Mutating a helical minibinder against a Xenophilus Fur family regulator

Target, a Fur family transcriptional regulator from Xenophilus (possibly one domain of it): MTPQPASPLLERLRRAGLRPTAARLGILQVFAAAPQEALCAEEVFRRALRQGAPGSLGTVYRTVYQLEARGLLLGETAADGMARYRLTPEGPAACPPLRLRCPSSGRLLELADAPLKERLVAVARREGVDLRGMALVIAPVDEAPGLAR

Starting binder, 68 residues in three helices: SEALKEFKKFLKEMAETFKEEKEMGASERYIEAMAERFKRHMKPMIKKIGVTEKEFEEAMDEFFEAIR

The predicted pose of the binder on its target:
Amino acid sequence: MTPQPASPLLERLRRAGLRPTAARLGILQVFAAAPQEALCAEEVFRRALRQGAPGSLGTVYRTVYQLEARGLLLGETAADGMARYRLTPEGPAACPPLRLRCPSSGRLLELADAPLKERLVAVARREGVDLRGMALVIAPVDEAPGLAR
Amino acid sequence: SEALKEFKKFLKEMAETFKEEKEMGASERYIEAMAERFKRHMKPMIKKIGVTEKEFEEAMDEFFEAIR
Repeated sequence: MTPQPASPLLERLRRAGLRPTAARLGILQVFAAAPQEALCAEEVFRRALRQGAPGSLGTVYRTVYQLEARGLLLGETAADGMARYRLTPEGPAACPPLRLRCPSSGRLLELADAPLKERLVAVARREGVDLRGMALVIAPVDEAPGLAR
Repeated sequence: SEALKEFKKFLKEMAETFKEEKEMGASERYIEAMAERFKRHMKPMIKKIGVTEKEFEEAMDEFFEAIR
């Protein structure tokens, strides 16, 4: 019997600083089974139900937002206004998505500069940080309560 | 109404999720951006939730206060 490699998704959660709860693993497994599809939370919920004991739709929403916040899911707004998500690509050819958060609006701007992305991953690896399979965001740090000068 | 009560309960749970992300080191600006995106994603669902636009806006204002 070949053991199932549950550890790749578990390791992705650990790299992102998340404990591997049943909800997080179950939802990642839904996305891992459909890596090219962008799924809304309701569809994730339906597929998770088929895989085992159901959680709530609220749990799915919370978990998806947590996974996206840690770069494990890529979020987008579809033409119908619905949020959709897919698993952040992982693998030697995958260049992680890189986004810039505008400080005044909070809006995320997609950056399509592959050499910059590769440099960021390489520098992080040298410092012992593994960014594989995580979407990256560049944003200004929060400042002390301050006045514009 | 029952729909508004359930919606506020859901928002309270989401606020706890955002507060947990802040405790884990997410910046205030990132949390604000994600919370605003969450609100945009919930807007198409107002009718399905069963609340008025005014009730939605007031509940979302409370949500933003809760994650500060």

The site on the target is a helical face carrying Y61, R62, Y65, Q66, E68, A69 and R70, together with nearby E42 and the strand residues G75 to T77, M82 and A83. The binder meets it with helices 1 and 2. Binder F10, M14, F18, M34, F38 and M42 cover the target's two tyrosines, while binder E13, E21, R37 and K48 form salt bridges to target R62, R70, E68 and E42, respectively. All structures and binding effects here are computed predictions, and none is measured.

The first mutant combines A3->R and M24->A, both in binder helix 1. With these, predicted association with the target improves greatly over the start. Position 3 has no lasting target contact as either residue, and position 24 only grazes target R70 before and after. The contacts do not explain the gain, and neither mutation can be credited alone. Both carry forward.

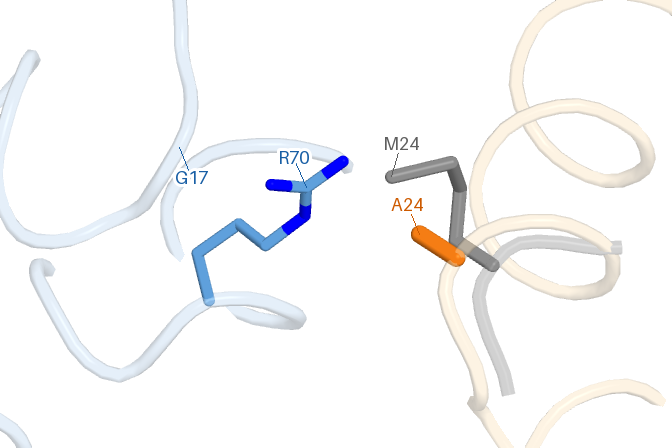
M24->A near target G17 and R70, with the old side chain in gray, the new one in orange and target residues in blue. Throughout, dashed lines are the polar contacts of just the one model drawn; the text counts only contacts that most of the models share.

Next come K5->E in helix 1 and Y30->K in helix 2. My guess from the modelling is that they strengthen binding a great deal. Position 5 stays off the target. Binder Y30 rests against target A69, and K30 keeps that contact while adding hydrogen bonds to the backbone of target E68 and A69. A lysine suits the end of a helix, where backbone carbonyls are free to accept hydrogen bonds. Binder M34 also gains contact with target A69, and binder R37 with target G75 and A83, although the K48 salt bridge and a hydrogen bond from binder H41 to target Y65 disappear. K30 is the likelier contributor, but it is not tested alone. Both mutations are kept.

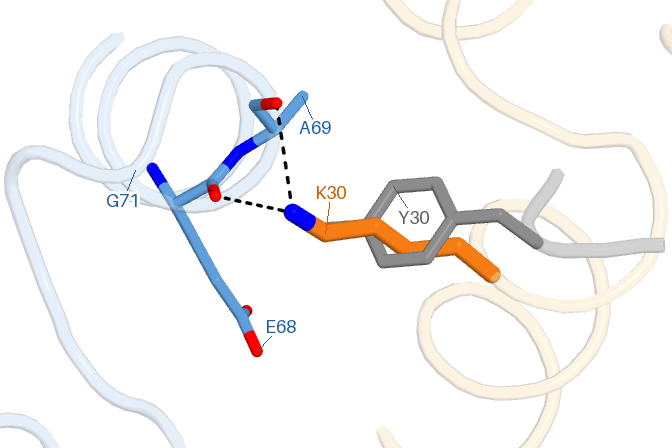
Y30->K beside target E68, A69 and G71.

For F10->L in helix 1 with R37->Y and H41->E in helix 2, the calculations indicate that complex formation is strongly disfavored. No reliable pose emerges, so only the old contacts can be read. Binder F10 lies on target G58 and Y61, and binder R37 pairs with target E68. Binder H41 hydrogen bonds to target E42, Y61 and the A83 backbone. The mutant shrinks a hydrophobic contact, removes a positive charge and adds a negative one, and any of these could be responsible. It is set aside.

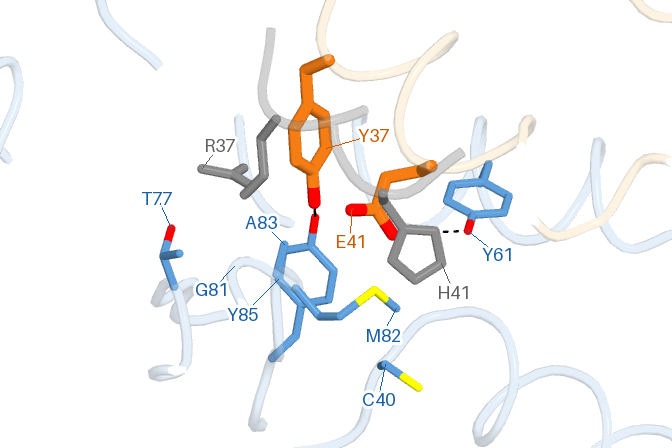
H41->E and R37->Y, with target residues including Y61, T77, M82 and A83.

A33->S, in helix 2, is predicted to place above the best design so far. Neither side chain makes a steady contact with the target, so the interface offers no explanation for this clear gain. S33 carries forward.

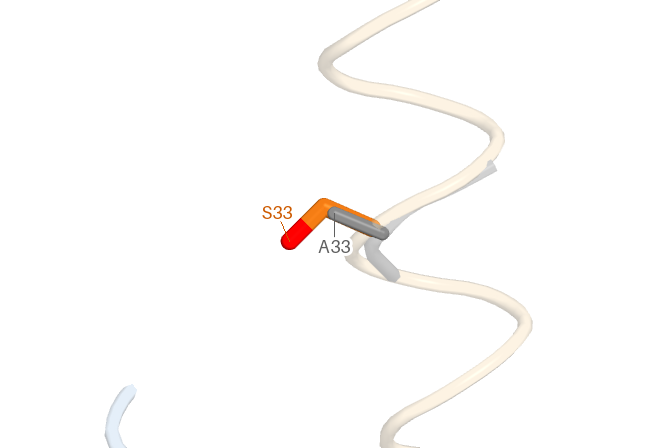
A33->S, with no target residue close enough to draw.

As for K43->R in helix 2 together with A66->M in helix 3, predicted binding suffers badly. Neither position engages the target before or after, yet the interface changes. Binder K30 and M34 lose their contacts with target E68, and binder R37 leaves target G75. In exchange, binder T17 reaches target Q66 and binder H41 hydrogen bonds to target Y65. The effect appears indirect, and the pair is dropped.

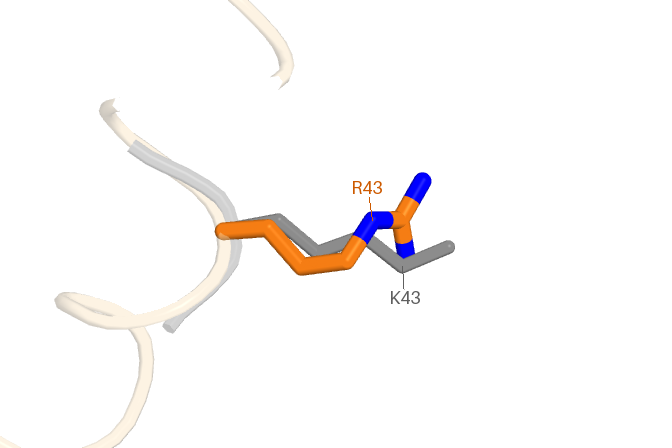
K43->R, with the old binder laid onto the new pose and no target residue close enough to draw.

With K47->E in helix 2, the modelled association seems to hold. Neither residue has a lasting contact with the target, which may be why a charge reversal matters so little here. The best design so far keeps K47.

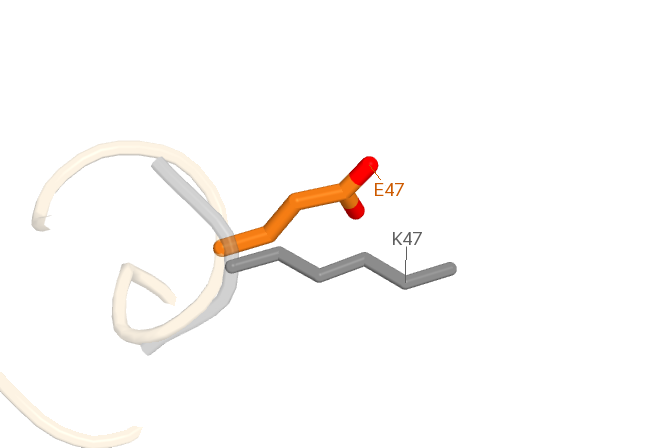
K47->E, with no target residue within drawing range.

Taking A66->M alone, my reading of the prediction is that it weakens binding sharply. Position 66 still lies away from the target, and the one change at the interface is that binder T17 meets target Q66. The contacts do not account for the loss. In this background, though, the methionine is enough to cause it without K43->R, and it is not kept.

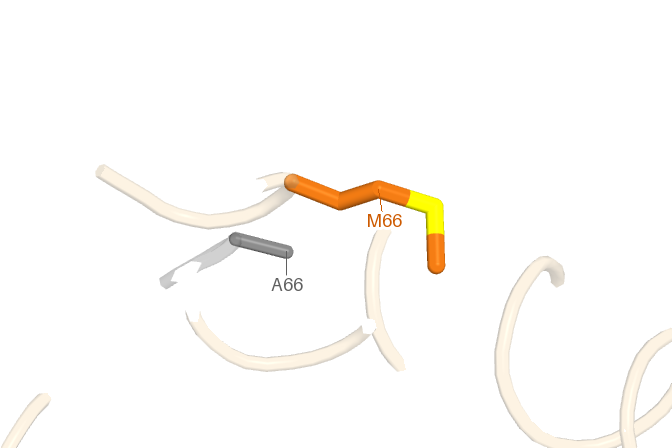
A66->M, with no target residue near enough to show.

For E32->R with K47->E, both in helix 2, the calculations come out about neutral toward complex formation. Both charges are reversed at positions that have no steady target contact in either form. This agrees with the result for K47->E alone, and neither mutation carries forward.

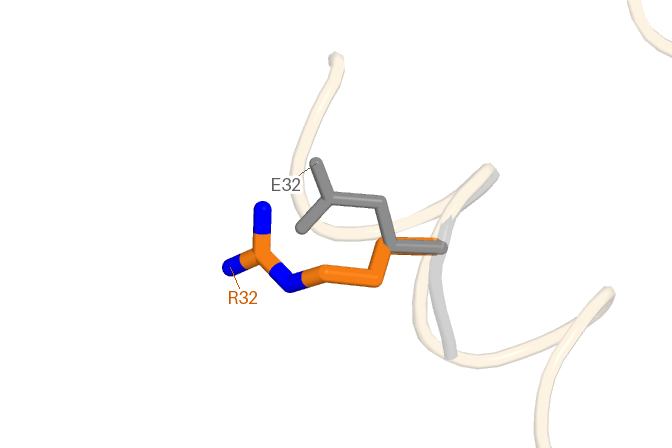
E32->R, with no target residue close enough to draw.

The mutant with M14->W and E21->S in helix 1 and K30->H in helix 2 is predicted to fall far below the best design so far, and has no dependable pose. Binder M14 fits among target Y61, R62 and Y65, where a rigid tryptophan may be too bulky. Binder E21 bonds to target Q66 and R70, which serine is probably too short to reach. Histidine may likewise miss the target E68 backbone that K30 bonds to. These possible costs cannot be separated, and all three mutations are dropped.

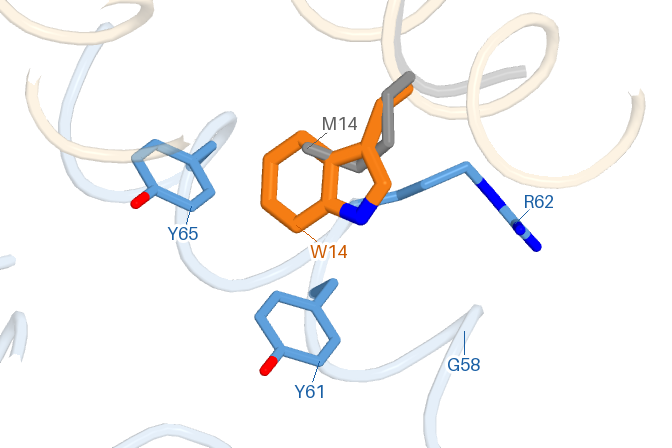
M14->W among target G58, Y61, R62 and Y65, with the mutant laid onto the earlier design's pose.

In the case of R37->E alone, predicted binding suffers severely, and the model cannot place the binder with confidence. Binder R37 forms a salt bridge with target E68 and lies along target G75, E76 and A83. Glutamate gives up that bridge and brings a negative charge near two acidic residues. I infer that this spot wants a long, positive side chain, which also fits the earlier mutant containing R37->Y. R37 stays.

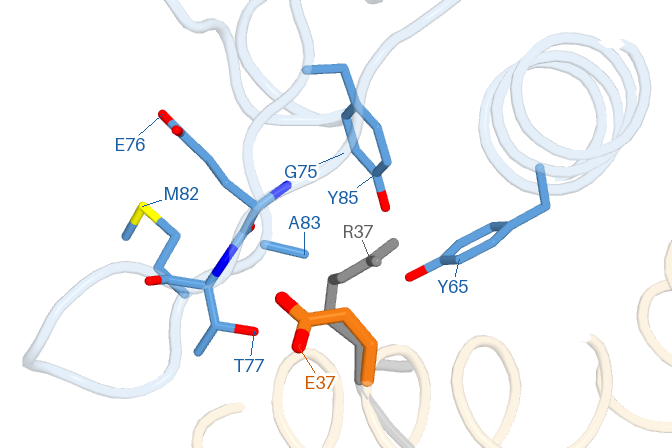
R37->E near target Y65, G75, E76, T77 and A83, with the mutant laid onto the earlier design's pose.

With M34->L, H41->E and M45->K, all in helix 2, the computed association seems to hold. Binder L34 covers target Y65, E68 and A69 just as methionine does. Binder E41 keeps the contacts with target A83, including the backbone hydrogen bond, but trades target E42, Y61 and M82 for a hydrogen bond to Y65. Binder M45 only brushes target E42 and Y61, whereas K45 forms a salt bridge with E42. Elsewhere, binder R37 gains a bond to the target G75 backbone, binder R40 loses one to target T77, and binder F38 leaves target Y61. Gains and losses may cancel. Glutamate at 41 is tolerated in this company, which shifts suspicion for the earlier triple mutant toward F10->L and R37->Y. The best design so far is unchanged.

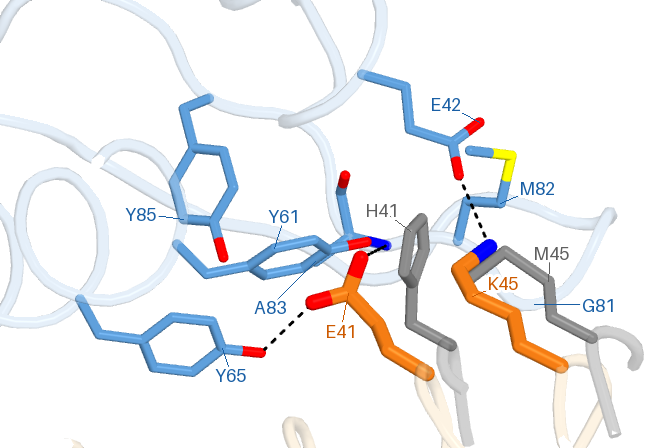
H41->E and M45->K, with target residues including E42, Y61, Y65, M82 and A83.

For E13->F in helix 1, I expect from the model that binding weakens greatly. Binder E13 forms a salt bridge with target R62, while phenylalanine hardly meets that arginine. The pose shifts: binder R29 and K30 reach target P103 and R101, and binder T17 bonds to target R62. Meanwhile binder K30 and M34 let go of target E68, and binder E21 loses packing against target Q66. The salt bridge seems to help hold the binder in register, so E13 stays.

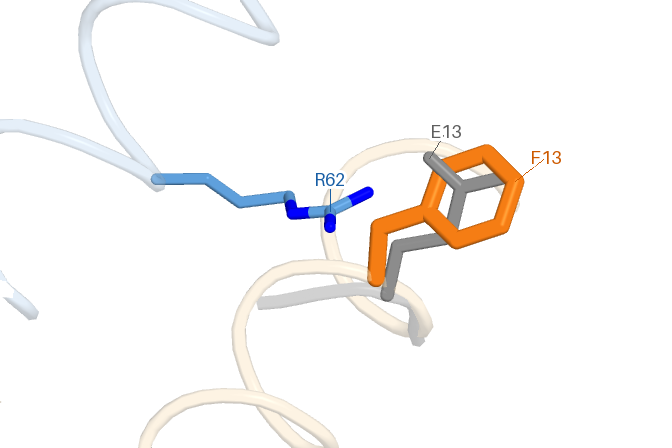
E13->F beside target R62, with the old binder laid onto the new pose.

Combining E13->R with R37->Q, the calculations strongly disfavor the complex and settle on no trustworthy pose. Arginine at binder position 13 would face the like charge of target R62, and neutral glutamine at 37 cannot form a salt bridge with target E68. Either could be enough, given the single mutants at these positions. Neither is kept.

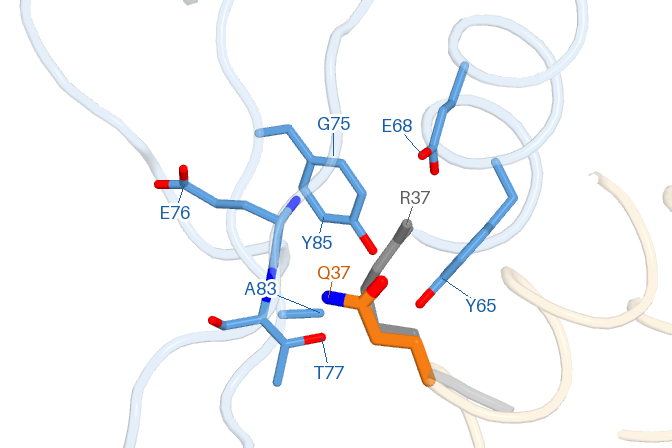
R37->Q near target E68, G75, E76 and A83, with the mutant laid onto the earlier design's pose.

E13->D with E21->D is predicted to land far below the best design so far, also without a reliable pose. Both binder residues keep their charge but lose one methylene. Reach may therefore matter for meeting target R62, Q66 and R70, though aspartate is also a poorer helix former than glutamate. The pair does not show which position is more sensitive, and both glutamates stay.

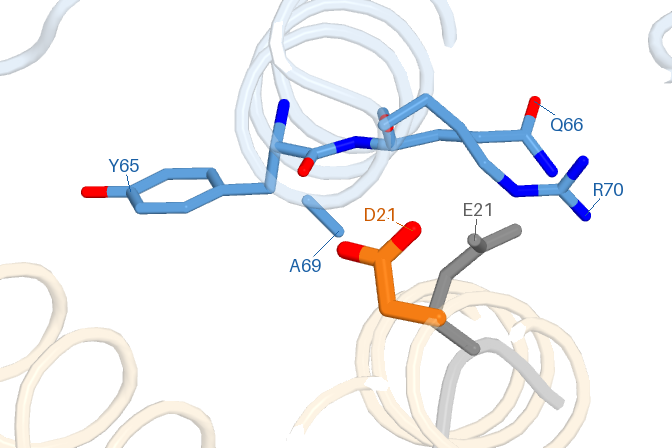
E21->D near target Y65, Q66, A69 and R70, with the mutant laid onto the earlier design's pose.

When it comes to F10->L, E13->S and K30->A together, predicted binding suffers heavily, and the binder's placement is uncertain. Each mutation shortens a side chain that contacts the target. Leucine offers less surface to target G58 and Y61, serine has no charge for target R62, and alanine's methyl cannot bond to the target E68 backbone. Losing E13 might suffice, so this says little about the other two positions. The mutant is set aside.

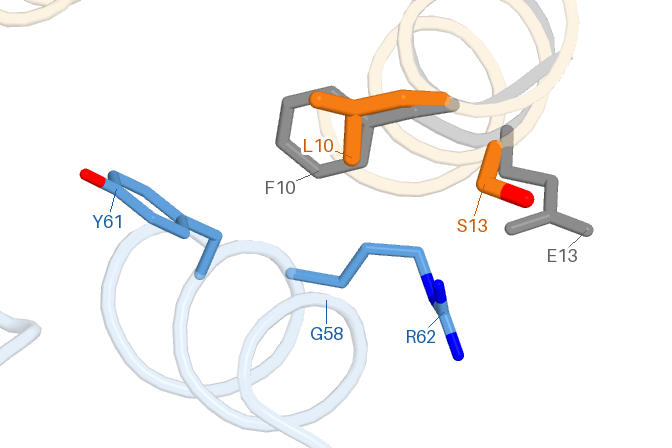
F10->L and E13->S near target G58, Y61 and R62, with the mutant laid onto the earlier design's pose.

With P44->A in helix 2, plus M60->F and A66->M in helix 3, predicted association improves. Binder P44 has no steady target contact in the best design so far, and A44 just skims target D80 and M82. Neighboring binder M45 now packs against target E42 and M82. Proline disrupts a helix, so replacing it may let this stretch sit more closely. Positions 60 and 66 remain off the target. A66->M is costly alone yet part of a gain here, so its partners either outweigh it or change its effect, perhaps through the binder's internal packing. All three are kept.

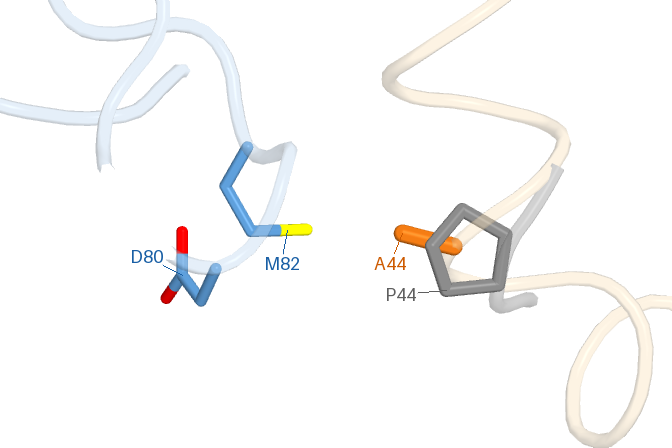
P44->A beside target D80 and M82, with the old binder laid onto the new pose.

This last mutant is the best design overall. It carries A3->R, K5->E, M24->A, Y30->K, A33->S, P44->A, M60->F and A66->M. It has a confidently modelled interface and is predicted to bind far better than the start.

Final binder: SERLEEFKKFLKEMAETFKEEKEAGASERKIESMAERFKRHMKAMIKKIGVTEKEFEEAFDEFFEMIR

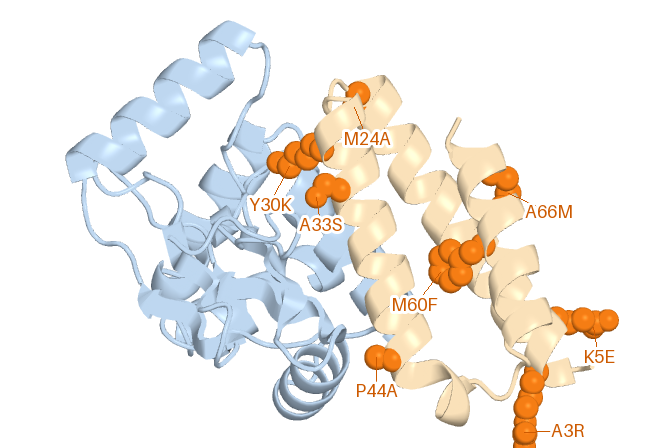
The whole final complex, with the target in pale blue, the binder in pale orange and the side chains that differ from the start as orange spheres.

For this target, the predictions favor a hydrophobic patch over its Y61 and Y65, supplied by binder F10, M14, F18, M34, F38 and M42, with long charged side chains around it. The firmest evidence is for glutamate at binder 13, facing target R62, and arginine at binder 37, facing target E68. Glutamate at binder 21, for target Q66 and R70, and lysine at binder 30, for the target E68 and A69 backbone, are supported only by combined mutations. There is some latitude in helix 2, where L34, E41 and K45 together do about as well as methionine, histidine and methionine. Position 41 hydrogen bonds to the target A83 backbone either way.

The predictions argue against removing or reversing the charges at binder 13 and 37. With less certainty, they disfavor shortening the side chains at 10, 13, 21 and 30, or putting tryptophan at 14. Charge reversals at 32 and 47 appear to matter little. Other positions away from the target can shift predicted binding considerably, as 33 and 66 do, so they are best judged in the full sequence that will carry them.